Swaps in a minibinder against an M67 family metallopeptidase

The target is an M67 family metallopeptidase from a Nitrososphaerota archaeon.

Target sequence: MTLKIPRRVFDEIDAHAREAYPEECCGLLIATGEKKVVDCVRMKNEYPGPKQDRYHIDPLELYRTDRAASQRGLVVAGIYHSHPDYPATLSRFDLDHAFPWYSYLVVSVGRGGTNDRKSWTPNEKRTGAAEEPIEVVEG

Starting binder sequence: MSFEERVKEVISEFRKILEENGGSLSISYIDIVTEALKEAPENGDEIMLDLAAFFVDKYIEYLEKKKAQ

Modelled complex:
């Protein structure tokens, strides 16, 4: 399955990651279904400790955003987060807290901006994740 | 038992059934969990019941899509 994402949404995610640097940022990918992203929603990183290599999304905010998207005929297709100064791969901590029904778009960001982007689909057992191809679409 | 403790108990029962079925869940169990959540006290934290149901529904949807592939 391919994650289809408009350039404007990537630009917003890059801006969010740059603004939060050197802390991790996070947010939600909003789609029409079949992994066709149309928007993103920034989320507050609620991780209670240092945020340079950790993020946490409040489950109530995730639920409320999901319900709001549903009222628009849309779905939450995934979660994005940034990795300040380290690779766009899911850490053990990321994987242990991942849901297998979401795409996980990871943006590696440095002082000069975004260095890499990868999308991942965790397996049900959370023992690993498969890289998901990304297709940048116009809009 | 507090409302939060009741929700955690329902989630624990759901997880146990998933483990026993290798990550599968029958439709009839979904109905039973849904009926149990509807009987939760009105003055409890209804948002917590909705949150529990939300995650249960997402996992079931995931399993159904996985079977269709």
């Amino acid at each position: 399955m391919t994650l289809k994402i408009p350039r404007r949404v990537f630009d917003e995610i890059d801006a969010h990651a740059r603004e939060a640097y050197p802390e991790e940022c996070c947010g939600l990918l909003i789609a029409t279904g079949e992994k066709k992203v149309v928007d993103c929603v920034r989320m507050k990183n609620e991780y209670p400790g240092p945020k340079q290599d950790r993020y946490h999304i409040d489950p109530l905010e995730l639920y409320r955003t999901d319900r709001a998207a549903s009222q628009r005929g849309l779905v939450v297709a995934g979660i994005y987060h940034s990795h300040p100064d380290y690779p766009a791969t899911l850490s053990r901590f990321d994987l242990d807290h991942a849901f297998p029904w979401y795409s996980y778009l990871v943006v590696s960001v440095g002082r000069g901006g975004t260095n890499d982007r990868k999308s991942w689909t965790p397996n049900e057992k959370r023992t690993g994740a498969a890289e998901e191809p990304i297709e940048v679409v116009e809009g | 038992m507090s409302f939060e403790e009741r929700v955690k108990e329902v989630i624990s029962e759901f997880r146990k059934i998933l483990e026993e079925n290798g990550g599968s869940l029958s439709i009839s169990y979904i109905d039973i969990v849904t009926e149990a959540l509807k009987e939760a006290p009105e003055n409890g934290d209804e948002i917590m019941l909705d949150l529990a149901a939300f995650f249960v529904d997402k996992y079931i949807e995931y399993l159904e899509k996985k079977k269709a592939q």

All structures and outcomes here are computed predictions, and none has been tested by experiment.

1. What does F54V do to the starting design, the first parent, where F54 on binder helix 3 lies against the target's Y63 and D66? Prediction: The variant ranks lower and has no reliable placement on the target. Valine is probably too short to cover the surface that the phenyl ring reaches, and it is less suited to a helix.

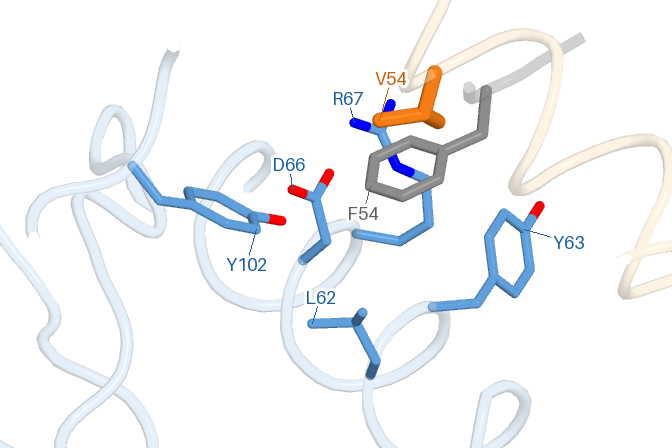
F54V near target Y63 and D66, with the old side chain gray, the new one orange and target residues blue. These views use one predicted model apiece and draw its polar contacts as dashes; some don't hold up in repeat predictions, and the text doesn't count them.

2. Binder K58, also on helix 3, forms a salt bridge with target D66 and rests on target W101. How does K58Y fare? Prediction: It is inferior by the score, and its binding position is uncertain. Tyrosine could in principle stack on tryptophan, but it lacks the flexibility and positive charge that seem to suit this spot.

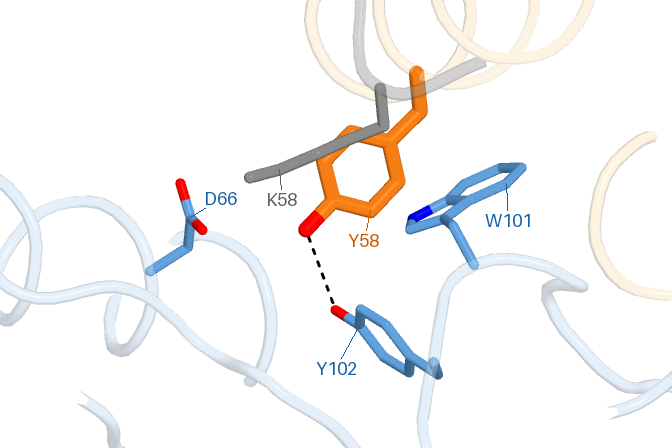
K58Y beside target D66, W101 and Y102.

3. What if L51A and F55R are made together on helix 3, where L51 touches target P59, L60 and Y63, and F55 touches target P59 and F99? Prediction: The pair ranks below the parent, with no dependable complex. Shrinking one side chain and charging the other likely spoils the fit to this nonpolar patch, though the effects cannot be separated.

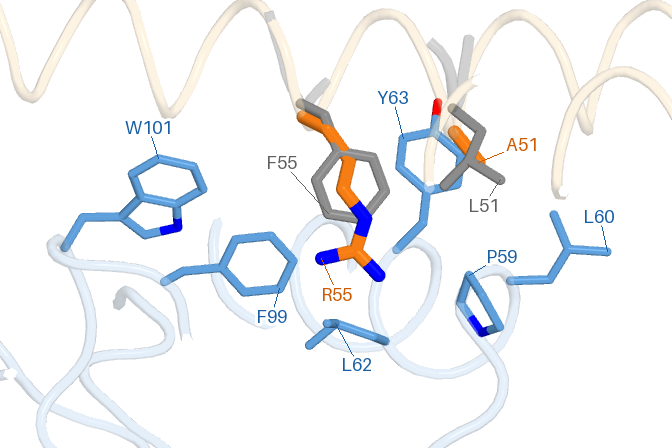
L51A and F55R with target P59, L60, Y63 and F99.

4. Binder F54 meets target Y63 and D66, while binder Y62, farther along helix 3, meets target P100, W101 and E124. What comes of F54L with Y62F? Prediction: This variant ranks lower. Its docking is unresolved, and either the missing ring at 54 or the missing hydroxyl at 62 could be responsible.

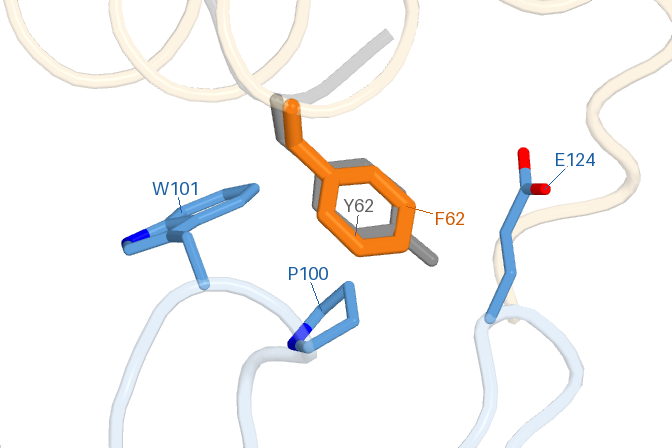
Y62F with target P100, W101 and E124.

5. How does I47L with F54I compare, given that I47, early in helix 3, contacts target L60 and Y63, and F54 contacts target Y63 and D66? Prediction: By the score it is inferior, and no trustworthy arrangement emerges. The result fits a preference for phenylalanine over smaller aliphatic residues at 54, although I47L may contribute.

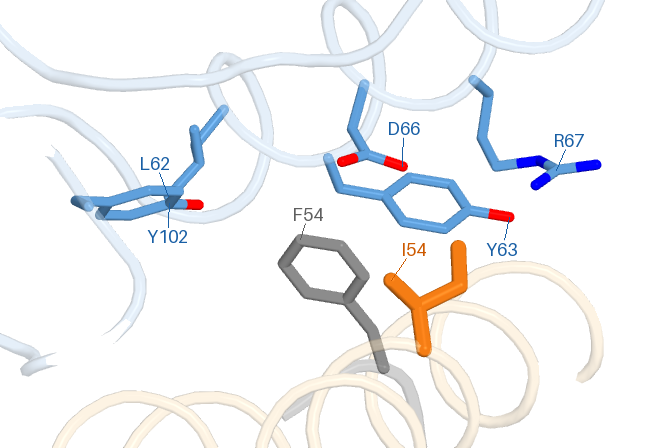
F54I among target L62, Y63 and D66.

6. Binder F55 sits against target P59 and F99, and binder Y59, a turn away, leans on target W101 and hydrogen bonds to target E124. What follows from F55I plus Y59K? Prediction: The variant ranks lower and cannot be placed with confidence. Both swaps remove rings, which plausibly suit the proline and aromatic residues on this part of the target.

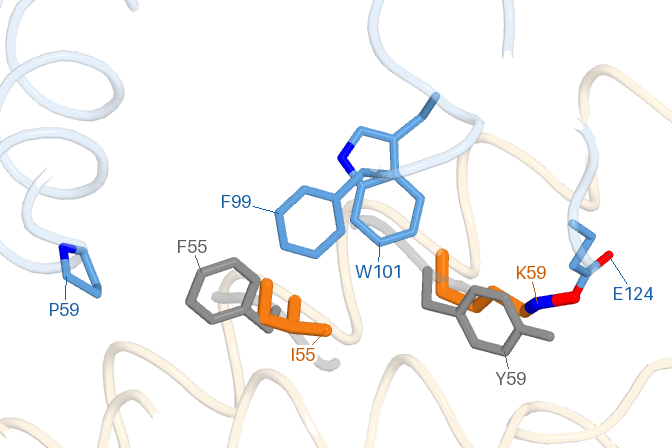
Y59K and F55I with target P59, F99, W101 and E124.

7. What about G23M, at the end of binder helix 1, where the glycine has no consistent contact with the target? Prediction: It ranks about level with the parent and is not kept. The methionine only grazes target E124, apparently too little to matter.

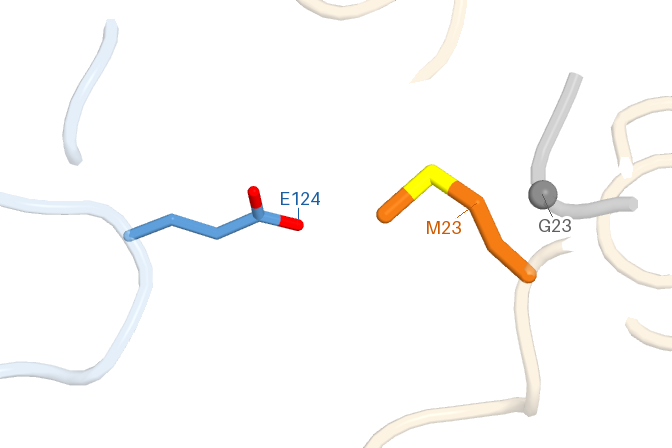
G23M near target E124, with the old binder overlaid on the new pose.

8. Neither G23 nor S26, in the binder loop after helix 1, steadily touches the target. What happens with G23E and S26N together? Prediction: The variant ranks far higher and becomes the parent. The binder shifts, with N26 lying against target H97 and R126 and hydrogen bonding to the backbone of target A98, while E23 just brushes target R126. The backbones of binder S24 and L25 gain hydrogen bonds to that arginine, and binder Y29 reaches target W101. Binder I47 leaves target Y63, and binder Y59 loses its bond to target E124. Asparagine's longer polar side chain and a negative charge near the arginine may together anchor the loop, but neither swap can be credited alone.

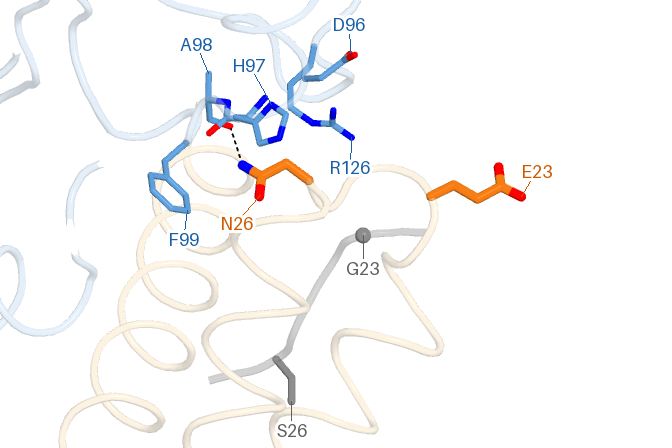
S26N and G23E with target H97, A98 and R126, the old binder overlaid on the new pose.

9. In this new parent, L51 contacts target P59, L60 and Y63, and Y62 contacts target P100, W101 and E124. Where does L51M with Y62P rank? Prediction: Far lower, with no credible docking. Proline likely disrupts helix 3 as well as removing a ring from the interface, and any effect of the methionine is hidden.

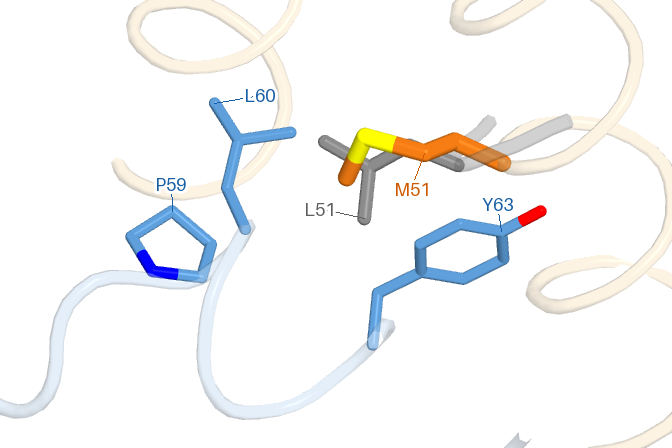
L51M facing target P59, L60 and Y63.

10. What is the effect of A36G with F55I, when A36 on helix 2 has no lasting target contact and F55 touches target P59, L62 and F99? Prediction: The variant is far inferior by the score, and its pose is doubtful. Isoleucine may fill the ring's space poorly, while glycine may loosen helix 2.

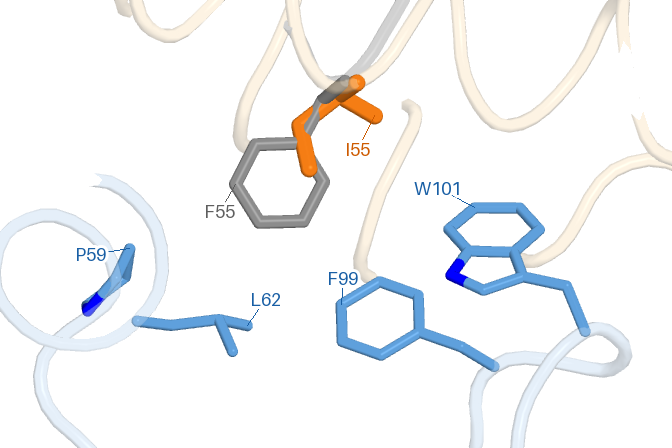
F55I with target P59, L62 and F99.

11. Binder K58 now rests on target W101, and K65, near the end of binder helix 3, has no regular partner on the target. How do K58M and K65G do together? Prediction: They rank far below the parent, without a well-defined complex. As with K58Y, losing the charge near target D66 may hurt, though this parent shows no steady salt bridge there. Glycine could also fray the helix.

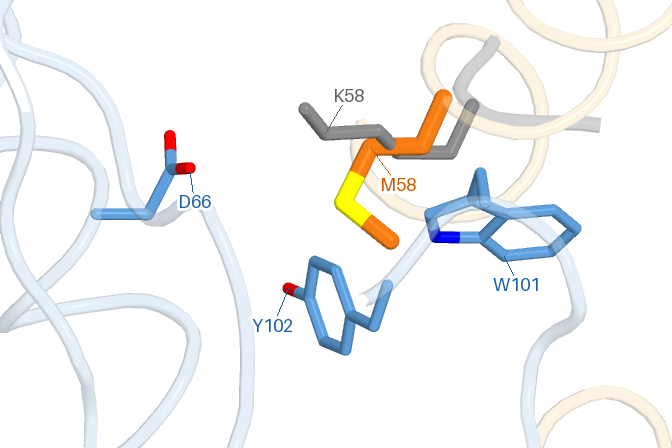
K58M near target D66, W101 and Y102.

12. What does F54W do at the position where phenylalanine meets target Y63 and D66? Prediction: It ranks far lower. Tryptophan keeps those partners, adds target L62 and hydrogen bonds to D66, while binder I47 picks up target Y63. However, binder F55 trades target P59 for W101, and binder N26 loses its hold on target H97 and A98. The bigger ring seems to gain local contact at the expense of the fit elsewhere.

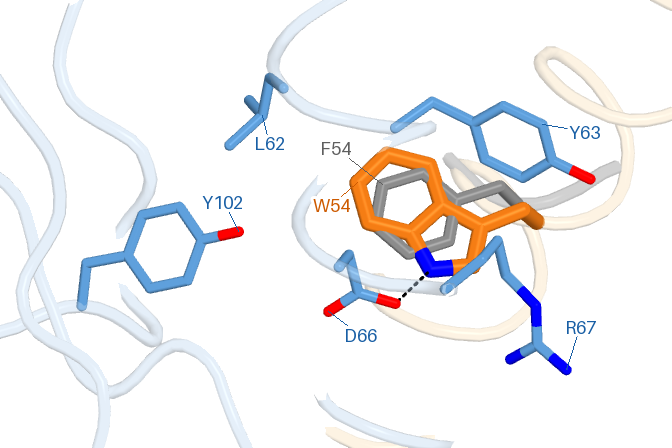
F54W with target L62, Y63 and D66.

13. On binder helix 3, M48 touches target L60, and F55 touches target P59, L62 and F99. What results from M48I plus F55L? Prediction: The score marks the pair as far inferior, and the binder's placement is unreliable. Another loss with F55 replaced suggests that its ring matters, although that residue is never changed alone.

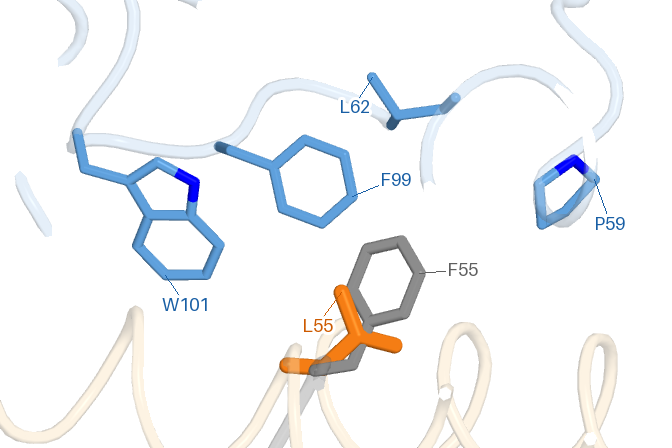
F55L among target P59, L62, F99 and W101.

14. How does L63N fare, given that this leucine on binder helix 3 only skims target E124? Prediction: The ranking is essentially unchanged, and the parent stays. N63 makes no persistent contact, so the position appears peripheral. Binder N26 also stops touching target H97, which hints that this particular contact is dispensable.

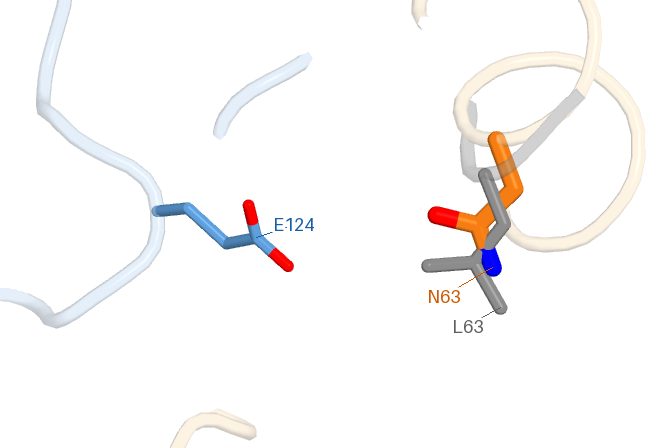
L63N beside target E124.

15. Binder E23 makes only glancing contact with target R126. What happens when E23R reverses its charge? Prediction: The variant ranks far lower. R23 finds no steady partner, the backbones of binder S24 and L25 lose their bonds to target R126, and binder N26 leaves target H97, although binder Y59 regains its bond to target E124. Since glycine and methionine behave alike at 23, charge is a likelier cause than size, with repulsion between the arginines perhaps unseating the loop.

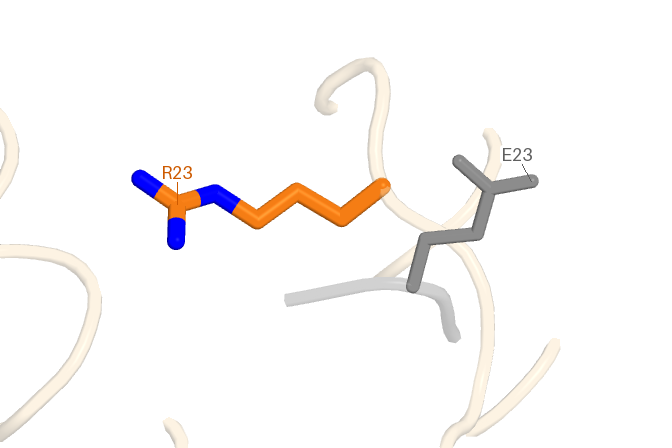
E23R with the old binder overlaid on the new pose and no target residue near enough to draw.

16. What does I47E bring, where the isoleucine now lightly touches target L60 and R64? Prediction: It is superior by the score and is carried forward as the parent. E47 lies along target L60 and forms salt bridges with target R64 and R67. Binder S24 gains a hydrogen bond to target E124 and binder F55 reaches target W101, while binder M48 comes off target L60. Glutamate probably suits this edge because its carbon stem covers the leucine while its charged tip meets the arginines.

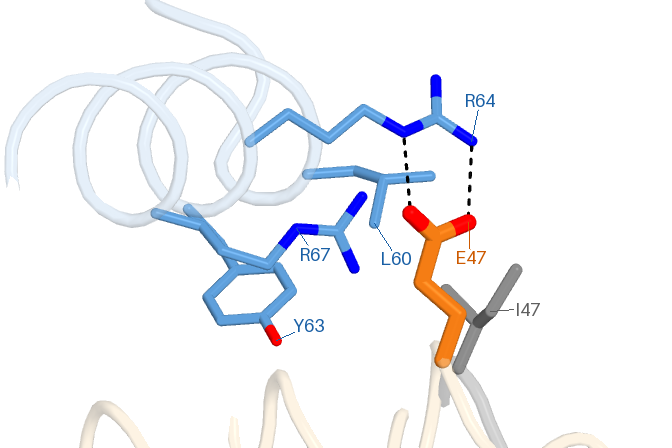
I47E with target L60, R64 and R67.

17. K16 on binder helix 1 has no stable target contact, and F54 still meets target Y63 and D66. How does K16E with F54W compare with this parent? Prediction: It is far inferior by the score. E16 stays out of the interface, and W54 again adds target L62 and a hydrogen bond to target D66. Binder F55 again loses target P59, and the backbone of binder L25 loses its bond to target R126. The resemblance to F54W alone points to tryptophan's bulk, though K16E may share the cost.

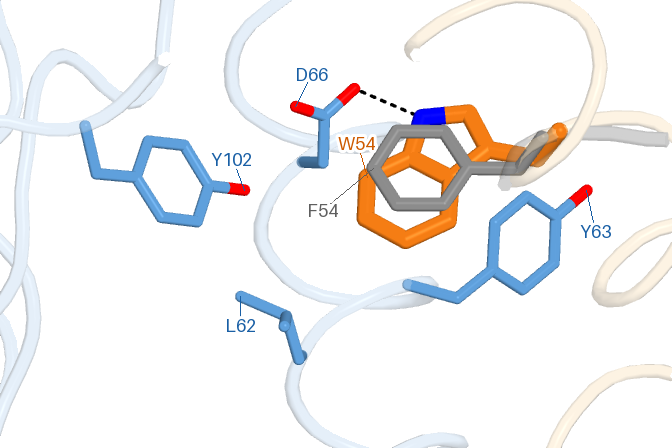
F54W near target L62, Y63, D66 and Y102.

18. What comes of Y29S on binder helix 2, where the tyrosine lies against target F99 and W101? Prediction: This variant ranks lower. Serine scarcely reaches target F99 and no longer meets W101. Binder S28 settles against target F99, and binder N26 adds contact with target A98 and a hydrogen bond to the backbone of target H97, but these apparently do not replace the aromatic packing.

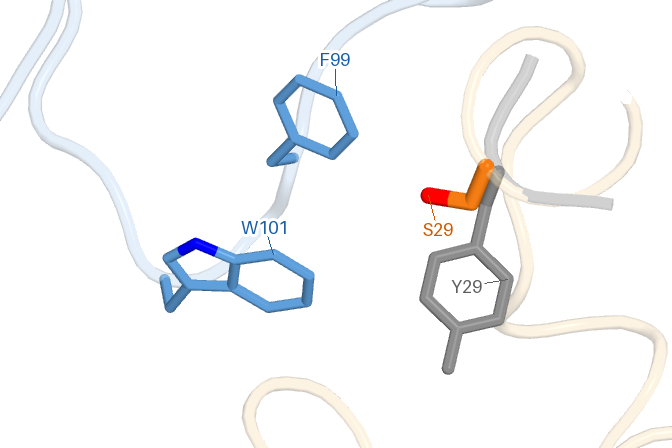
Y29S with target F99 and W101.

The best design overall is variant 16, which carries G23E, S26N and I47E. It ranks far higher than the starting design, and its interface is predicted with confidence.

Final binder sequence: MSFEERVKEVISEFRKILEENGESLNISYIDIVTEALKEAPENGDEEMLDLAAFFVDKYIEYLEKKKAQ

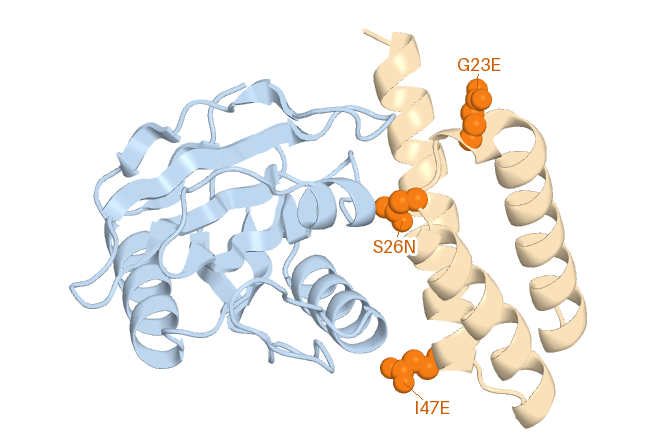
The final complex, with the target pale blue, the binder pale orange and the side chains from G23E, S26N and I47E as orange spheres.

The predictions favor a binder whose helix 3 presents a nonpolar, ring-rich face. Binder L51 covers target P59, L60 and Y63, and binder F55 spans target P59, F99 and W101. Binder Y59 and Y62, joined by Y29 from helix 2, gather around target W101. Single swaps support phenylalanine at 54, against target Y63 and D66, along with lysine at 58 and tyrosine at 29. The case for keeping binder positions 51, 55, 59 and 62 rests on paired swaps and is less certain.

Around that core, the predictions favor polar residues matched to the target: glutamate at binder position 47 for target R64 and R67, and glutamate at 23 together with asparagine at 26, where the binder loop hydrogen bonds to target R126 and the backbone of target A98. They disfavor arginine at 23, a smaller or bulkier residue at 54, and the removal of interface rings. Proline or glycine within the helices is probably also best avoided.